Scientist: The target is a bacterial DUF4242 domain-containing protein, possibly just one domain of it, and the binder is a nanobody.

Target: MPKYLIARTVPPLTEEETAAAGKRSIAVCEEMGIKWIKSYYSAKDGKFYCEYEAPSVEAIYEHGRRAQLPVDSVSLISGEFDPSMFK

Starting nanobody: QVQLVESGGGLVQAGGSLRLSCAASGSVYRRLMAGWYRQAPGKQRELVAVITSIGTTHYADSVEGRSTISSDNAKNTVYLQLSSLKPEDTAVYYCNANFFFGPSFLSARDYWGQGTQVTVSS

Here is the predicted structure of the unmutated complex.
Amino acid sequence: MPKYLIARTVPPLTEEETAAAGKRSIAVCEEMGIKWIKSYYSAKDGKFYCEYEAPSVEAIYEHGRRAQLPVDSVSLISGEFDPSMFK
Amino acid sequence: QVQLVESGGGLVQAGGSLRLSCAASGSVYRRLMAGWYRQAPGKQRELVAVITSIGTTHYADSVEGRSTISSDNAKNTVYLQLSSLKPEDTAVYYCNANFFFGPSFLSARDYWGQGTQVTVSS
């Protein structure tokens, strides 16, 4: 399945709000066959960056709609690089 | 309580244009994502276009280059301009939006309109 990077802008979230959003995301991922790989959070910037495997860009937007999560952008990850590749 | 009301559908000749509107009736705190979907008889509902809370847009391949989604936040209204219409664009078009009804992230709710028919004759 293709991999996508999703940027999300969020207001400051309480612990309860964060937990509820995560539970919604997991439930929708299970329903849609989307694999949530990991997320990075910048509290100061109010940003999440989420990695998913999904069948299409449309599936990512549908996940955001159903999970009621902000979506700023969806980028297809067409390459991944690490320092070992450049030794 | 919020209702989404679509308008602007109708019968149009191939090659023509329509502007669909989706107005929210009621008070909302903030909109997350909104979009337009369509369903032809005997088919699954499919995404046509989305607009995010920060204004980025995405279009289905079948309408990219022939459609524009936009919003007027002062009117709580989302628009879909369709042009170069084809008979295969014939469907009921539904608008969707997620709204907050308070400052809590837990207040978000998902809403659908009742649909507006678009019929494109050859």

Where do they meet?

Colleague: The site spans the target helices carrying E17, Y61 and R65, the loops around P11 and P70, and a strand at D72. Numbering is sequential along each chain, with no antibody scheme. All structures and binding outcomes here are computed, not measured. Each candidate is compared with the reference, the best design so far.

Scientist: Is F105Y/L106M/D110T, in CDR3, a favourable change?

Colleague: No, it is predicted to be unfavourable. Y105 gains a hydrogen bond to the target's T9 backbone but loses F105's backbone bond to target E17, which M106 only grazes. T110 trades a salt bridge with target R65 for a hydrogen bond to Q68. Either loss could matter.

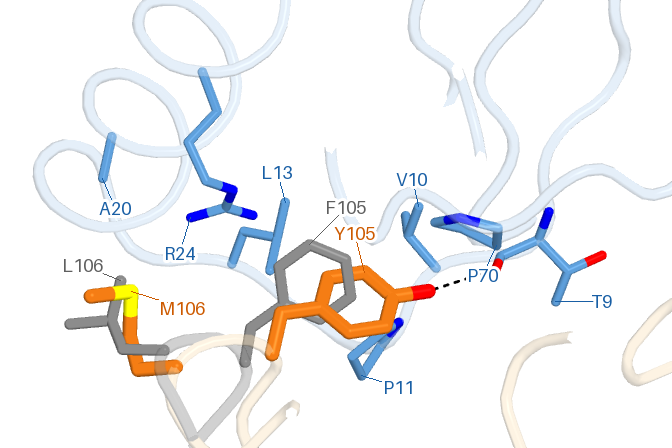
F105Y and L106M near target T9, P11, L13 and P70, with old side chains gray, new ones orange and target residues blue. The close-ups each come from a single predicted structure, whose polar contacts are dashed; the text follows the consensus of the predictions, so the two can differ.

Scientist: Does binding get better or worse with S104R/L106M/A108I?

Colleague: Most likely neither. R104 replaces a hydrogen bond to target E17 with a salt bridge, and M106 and I108 add backbone bonds to target E17 and Q68. The extra bonds bring no predicted advantage, so the reference stays.

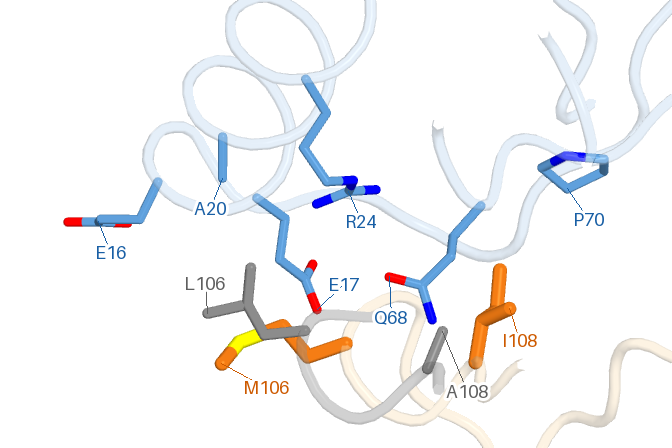
L106M and A108I near target E17, Q68 and P70.

Scientist: True or false: A108V alone strengthens binding.

Colleague: False; predicted binding is essentially unchanged. Valine rests against target Q68 as alanine does, and is not kept.

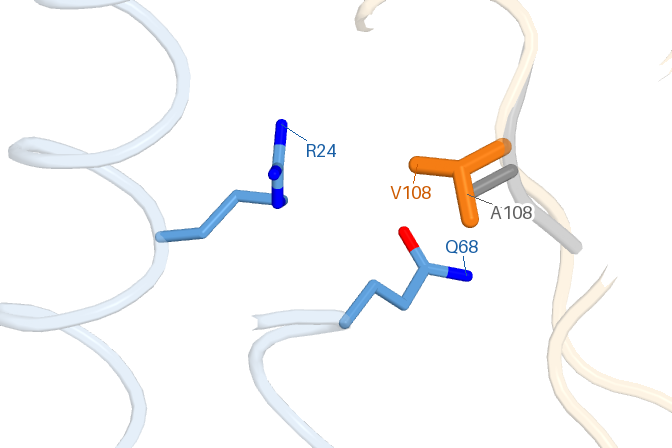
A108V near target R24 and Q68.

Scientist: Is M33L, in CDR1, favourable?

Colleague: Yes, it is predicted to be, and it becomes the reference. Methionine lies against target Y61, G64 and R65, and leucine retains Y61 and R65. With no contact gained, perhaps the less flexible leucine simply settles there more easily.

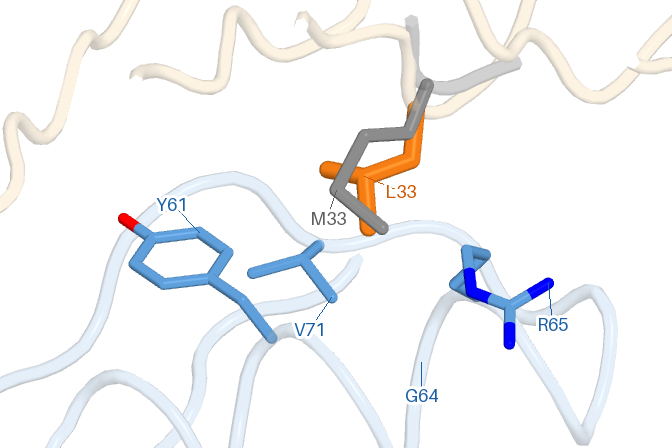
M33L near target Y61, G64, R65 and V71.

Scientist: Better or worse with I54V/F100N/P103R?

Colleague: Better, most likely, and all three carry forward. In CDR2, V54 touches target D72 as isoleucine does. CDR3 positions 100 and 103 have no lasting target contact before or after. Binder L106 gains target A20 while S104 loses its bond to E17, but the contacts don't explain the improvement.

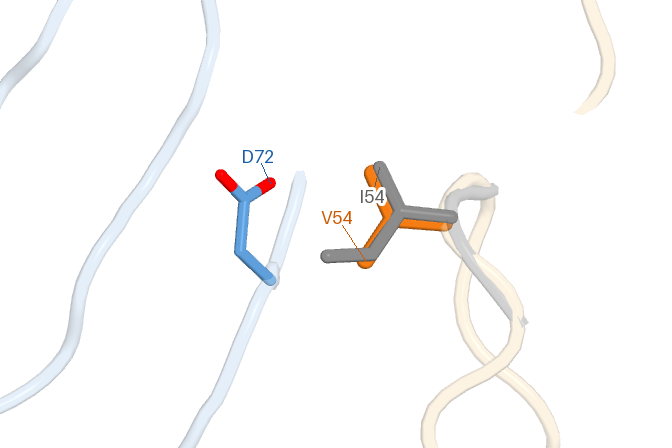
I54V beside target D72.

Scientist: True or false: R31I strengthens binding.

Colleague: False; predicted binding gets much weaker. Neither residue steadily touches the target, yet binder L33 loses target Y61 and G64. The arginine may support CDR1's shape.

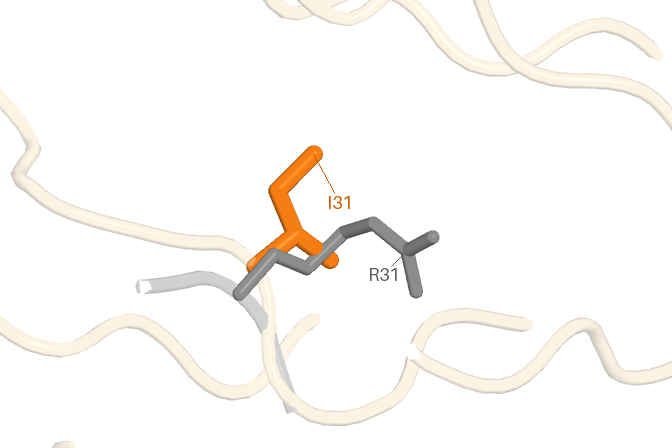
R31I, with no target residue close enough to draw.

Scientist: Is R30L/L32I/A108V favourable?

Colleague: No, strongly unfavourable in the prediction. L30 sits closer against target P11, and I32 against Q68, L69 and P70, while position 108 still only skims Q68. But binder L33 again loses Y61 and G64, so the local gains may come at a neighbour's expense.

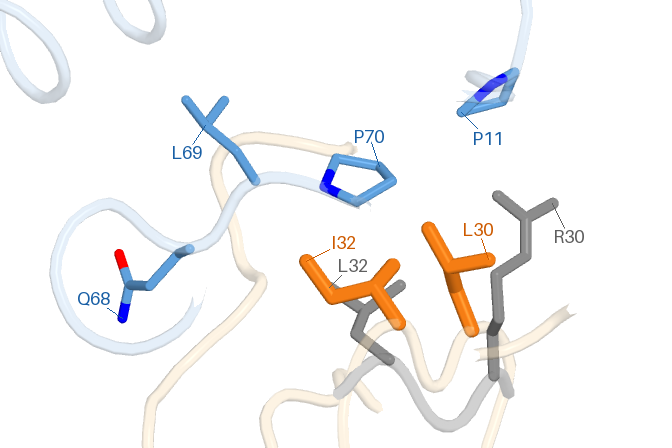
R30L and L32I near target P11, Q68, L69 and P70.

Scientist: How does binding fare with L33V/S53K/S104T?

Colleague: Much worse, most likely. V33 touches target V71 instead of Y61 and G64, plausibly because it lacks leucine's reach. K53 loses serine's faint contact with V71, and T104 brushes target L13 instead of E17.

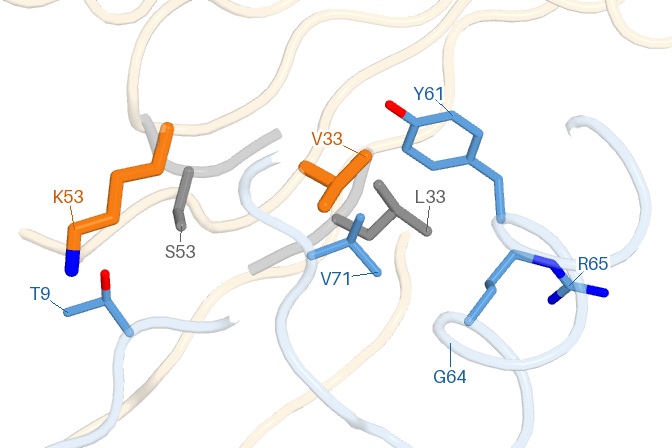
L33V and S53K near target Y61, G64 and V71.

Scientist: True or false: V50M/H58L/S104H strengthens binding.

Colleague: False; it is predicted to weaken greatly. In CDR2, M50 adds target R65 to its Y61 contact, but leucine cannot make histidine's hydrogen bond to target E58. H104 drifts from the target, and binder D61 comes near target E58, pairing like charges. The blame can't be apportioned.

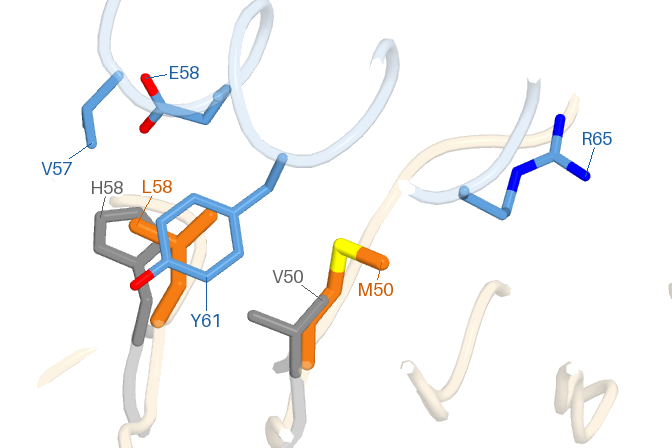
V50M and H58L near target V57, E58, Y61 and R65.

Scientist: Is N98D, in CDR3, favourable?

Colleague: No, it is predicted to be very harmful. Asparagine hydrogen-bonds to the target's R65 backbone and leans on Q68, whereas aspartate only grazes them. Its side chain cannot donate a hydrogen bond, which may be part of the cost.

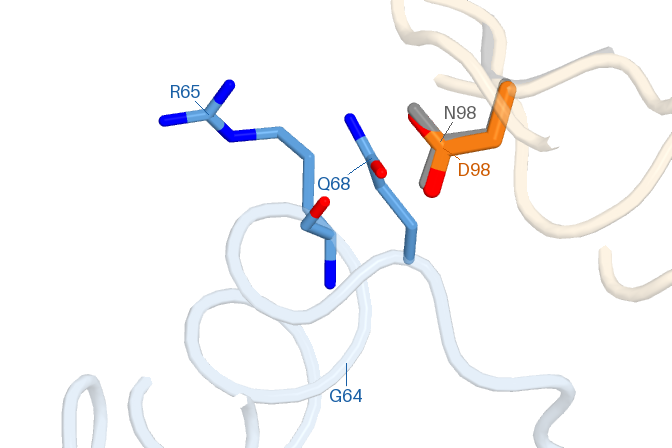
N98D near target G64, R65 and Q68.

Scientist: Better or worse with R31I/L33M/H58Y?

Colleague: Far worse, most likely. Y58 preserves histidine's contacts, including the bond to target E58. M33 gives up target Y61 while gaining R65 and V71, and I31 stays out of contact. R31I is already costly alone, so tyrosine need not be at fault.

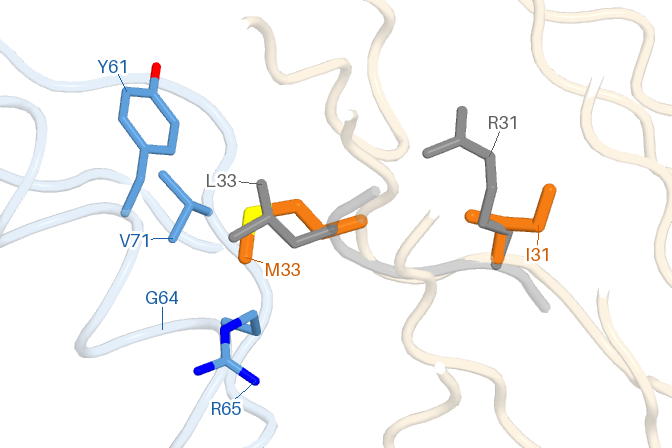
R31I and L33M, with target Y61, G64, R65 and V71.

Scientist: True or false: L32N/S104T/F105W strengthens binding.

Colleague: False; computed binding falls sharply. W105 keeps most of phenylalanine's hydrophobic neighbours but loses target P11 and the backbone bond to E17, perhaps through its bulk. N32 loses leucine's light touch on target Q68 and P70, while position 104 still just brushes E17.

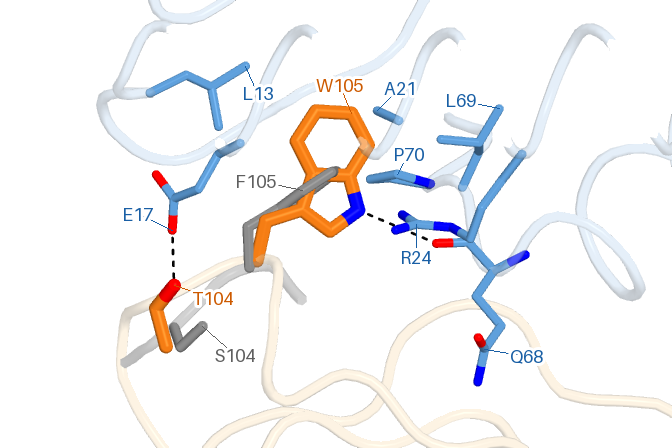
F105W and S104T near target L13, E17, A21, L69 and P70.

Scientist: Is N98H favourable?

Colleague: No, the predicted loss is large. Histidine keeps the bond to the target's R65 backbone but loses Q68, and binder N96 loses R65. Since both aspartate and histidine fare badly, the position seems to need asparagine's size as well as its hydrogen bonding.

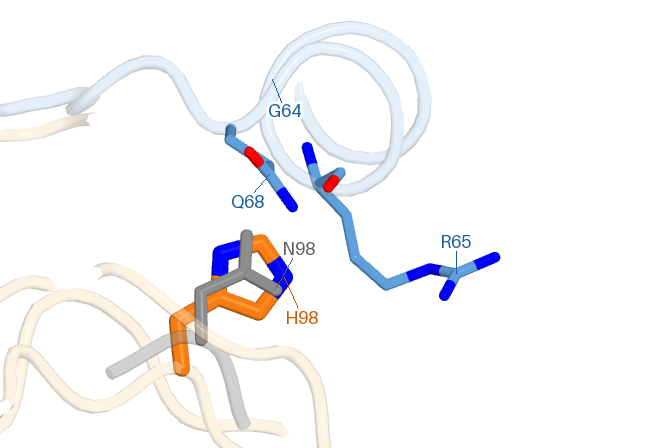
N98H near target G64, R65 and Q68.

Scientist: Which way does binding go with V54R/H58M/N98H?

Colleague: Much worse, most likely. No reliable bound arrangement emerges, so the old contacts with target D72, E58 and R65 have no counterparts to compare. N98H is damaging even alone.

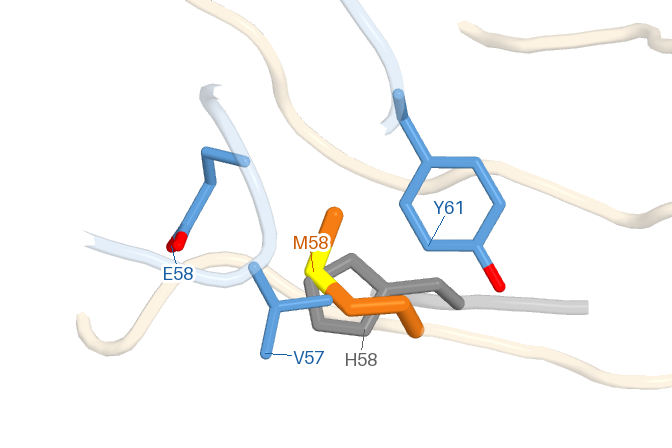
H58M with target V57, E58 and Y61.

Scientist: True or false: L32A strengthens binding.

Colleague: False; it is expected to be far weaker. Leucine only skims target Q68 and P70, but alanine reaches neither, and binder L33 loses target G64. The larger side chain may help brace CDR1.

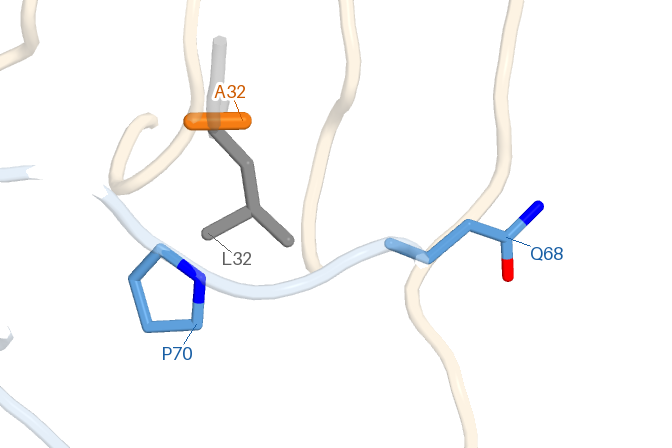
L32A near target Q68 and P70.

Scientist: Is L106F favourable?

Colleague: No, it is modelled as strongly unfavourable. Phenylalanine adds target E16 to leucine's contacts with E17 and A20, while binder R45 nears the like-charged target R65. An aromatic ring may suit this charged helix face poorly.

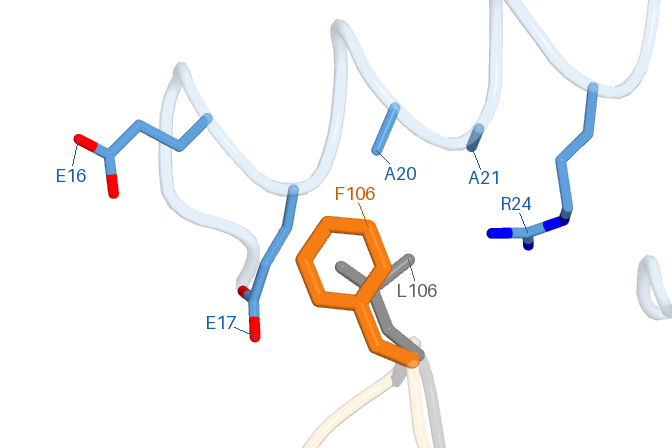
L106F near target E16, E17, A20 and R24.

Scientist: Better or worse with T56N/L106D/A108I?

Colleague: Better, most likely, and this becomes the reference. N56 keeps threonine's hydrogen bond to the target's D72 backbone. D106 stays against target E17 and trades contact with A20 for a salt bridge with R24, while I108 sits more firmly than alanine on Q68. The charge pair is an appealing explanation, but no candidate isolates it.

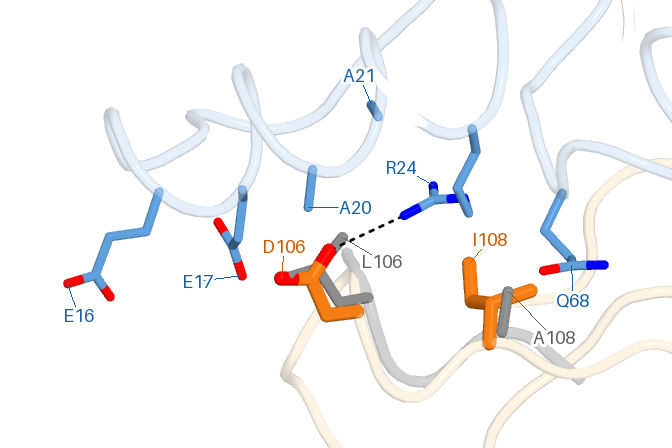
L106D and A108I near target E17, A20, R24 and Q68.

Scientist: True or false: R30L/L33S/F105Q strengthens binding.

Colleague: False; predicted binding gets far weaker. Position 30 loses target P11, position 33 loses the Y61 patch, and position 105 loses P11, L13, E17 and P70. The nanobody shifts, bringing its F101 onto P11 and L13. Making two hydrophobic anchors polar probably unseats it.

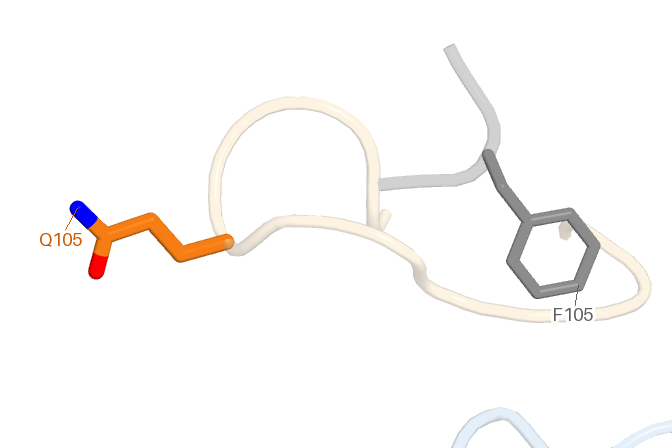
F105Q, with the old binder laid onto the new pose and no target residue close enough to draw.

Scientist: Which design is best overall?

Colleague: The one carrying M33L/I54V/T56N/F100N/P103R/L106D/A108I. It is predicted to bind far better than the start, with a confidently modelled interface.

Final nanobody: QVQLVESGGGLVQAGGSLRLSCAASGSVYRRLLAGWYRQAPGKQRELVAVITSVGNTHYADSVEGRSTISSDNAKNTVYLQLSSLKPEDTAVYYCNANFNFGRSFDSIRDYWGQGTQVTVSS

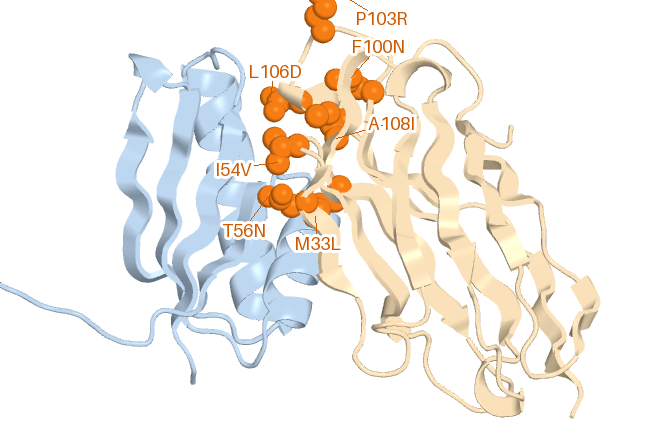
The final complex, with the target pale blue, the binder pale orange and side chains that differ from the start as orange spheres.

Scientist: So what does this target want from a binder?

Colleague: The predictions favor two hydrophobic anchors: leucine at binder position 33 against target Y61 and R65, and phenylalanine at 105 among target P11, L13 and P70, though 105 is only varied alongside other changes. Around them, the best design has polar partners: H58 for target E58, N56 for the D72 backbone, N98 beside R65 and Q68, and the acidic D106 and D110 for R24 and R65.

They also favor keeping binder R31 and L32, despite their slight or absent direct contact when changed. Avoid aspartate or histidine at 98, phenylalanine at 106, and probably short or polar replacements for the anchors. Added contacts often bring no predicted gain, especially when existing ones are disturbed.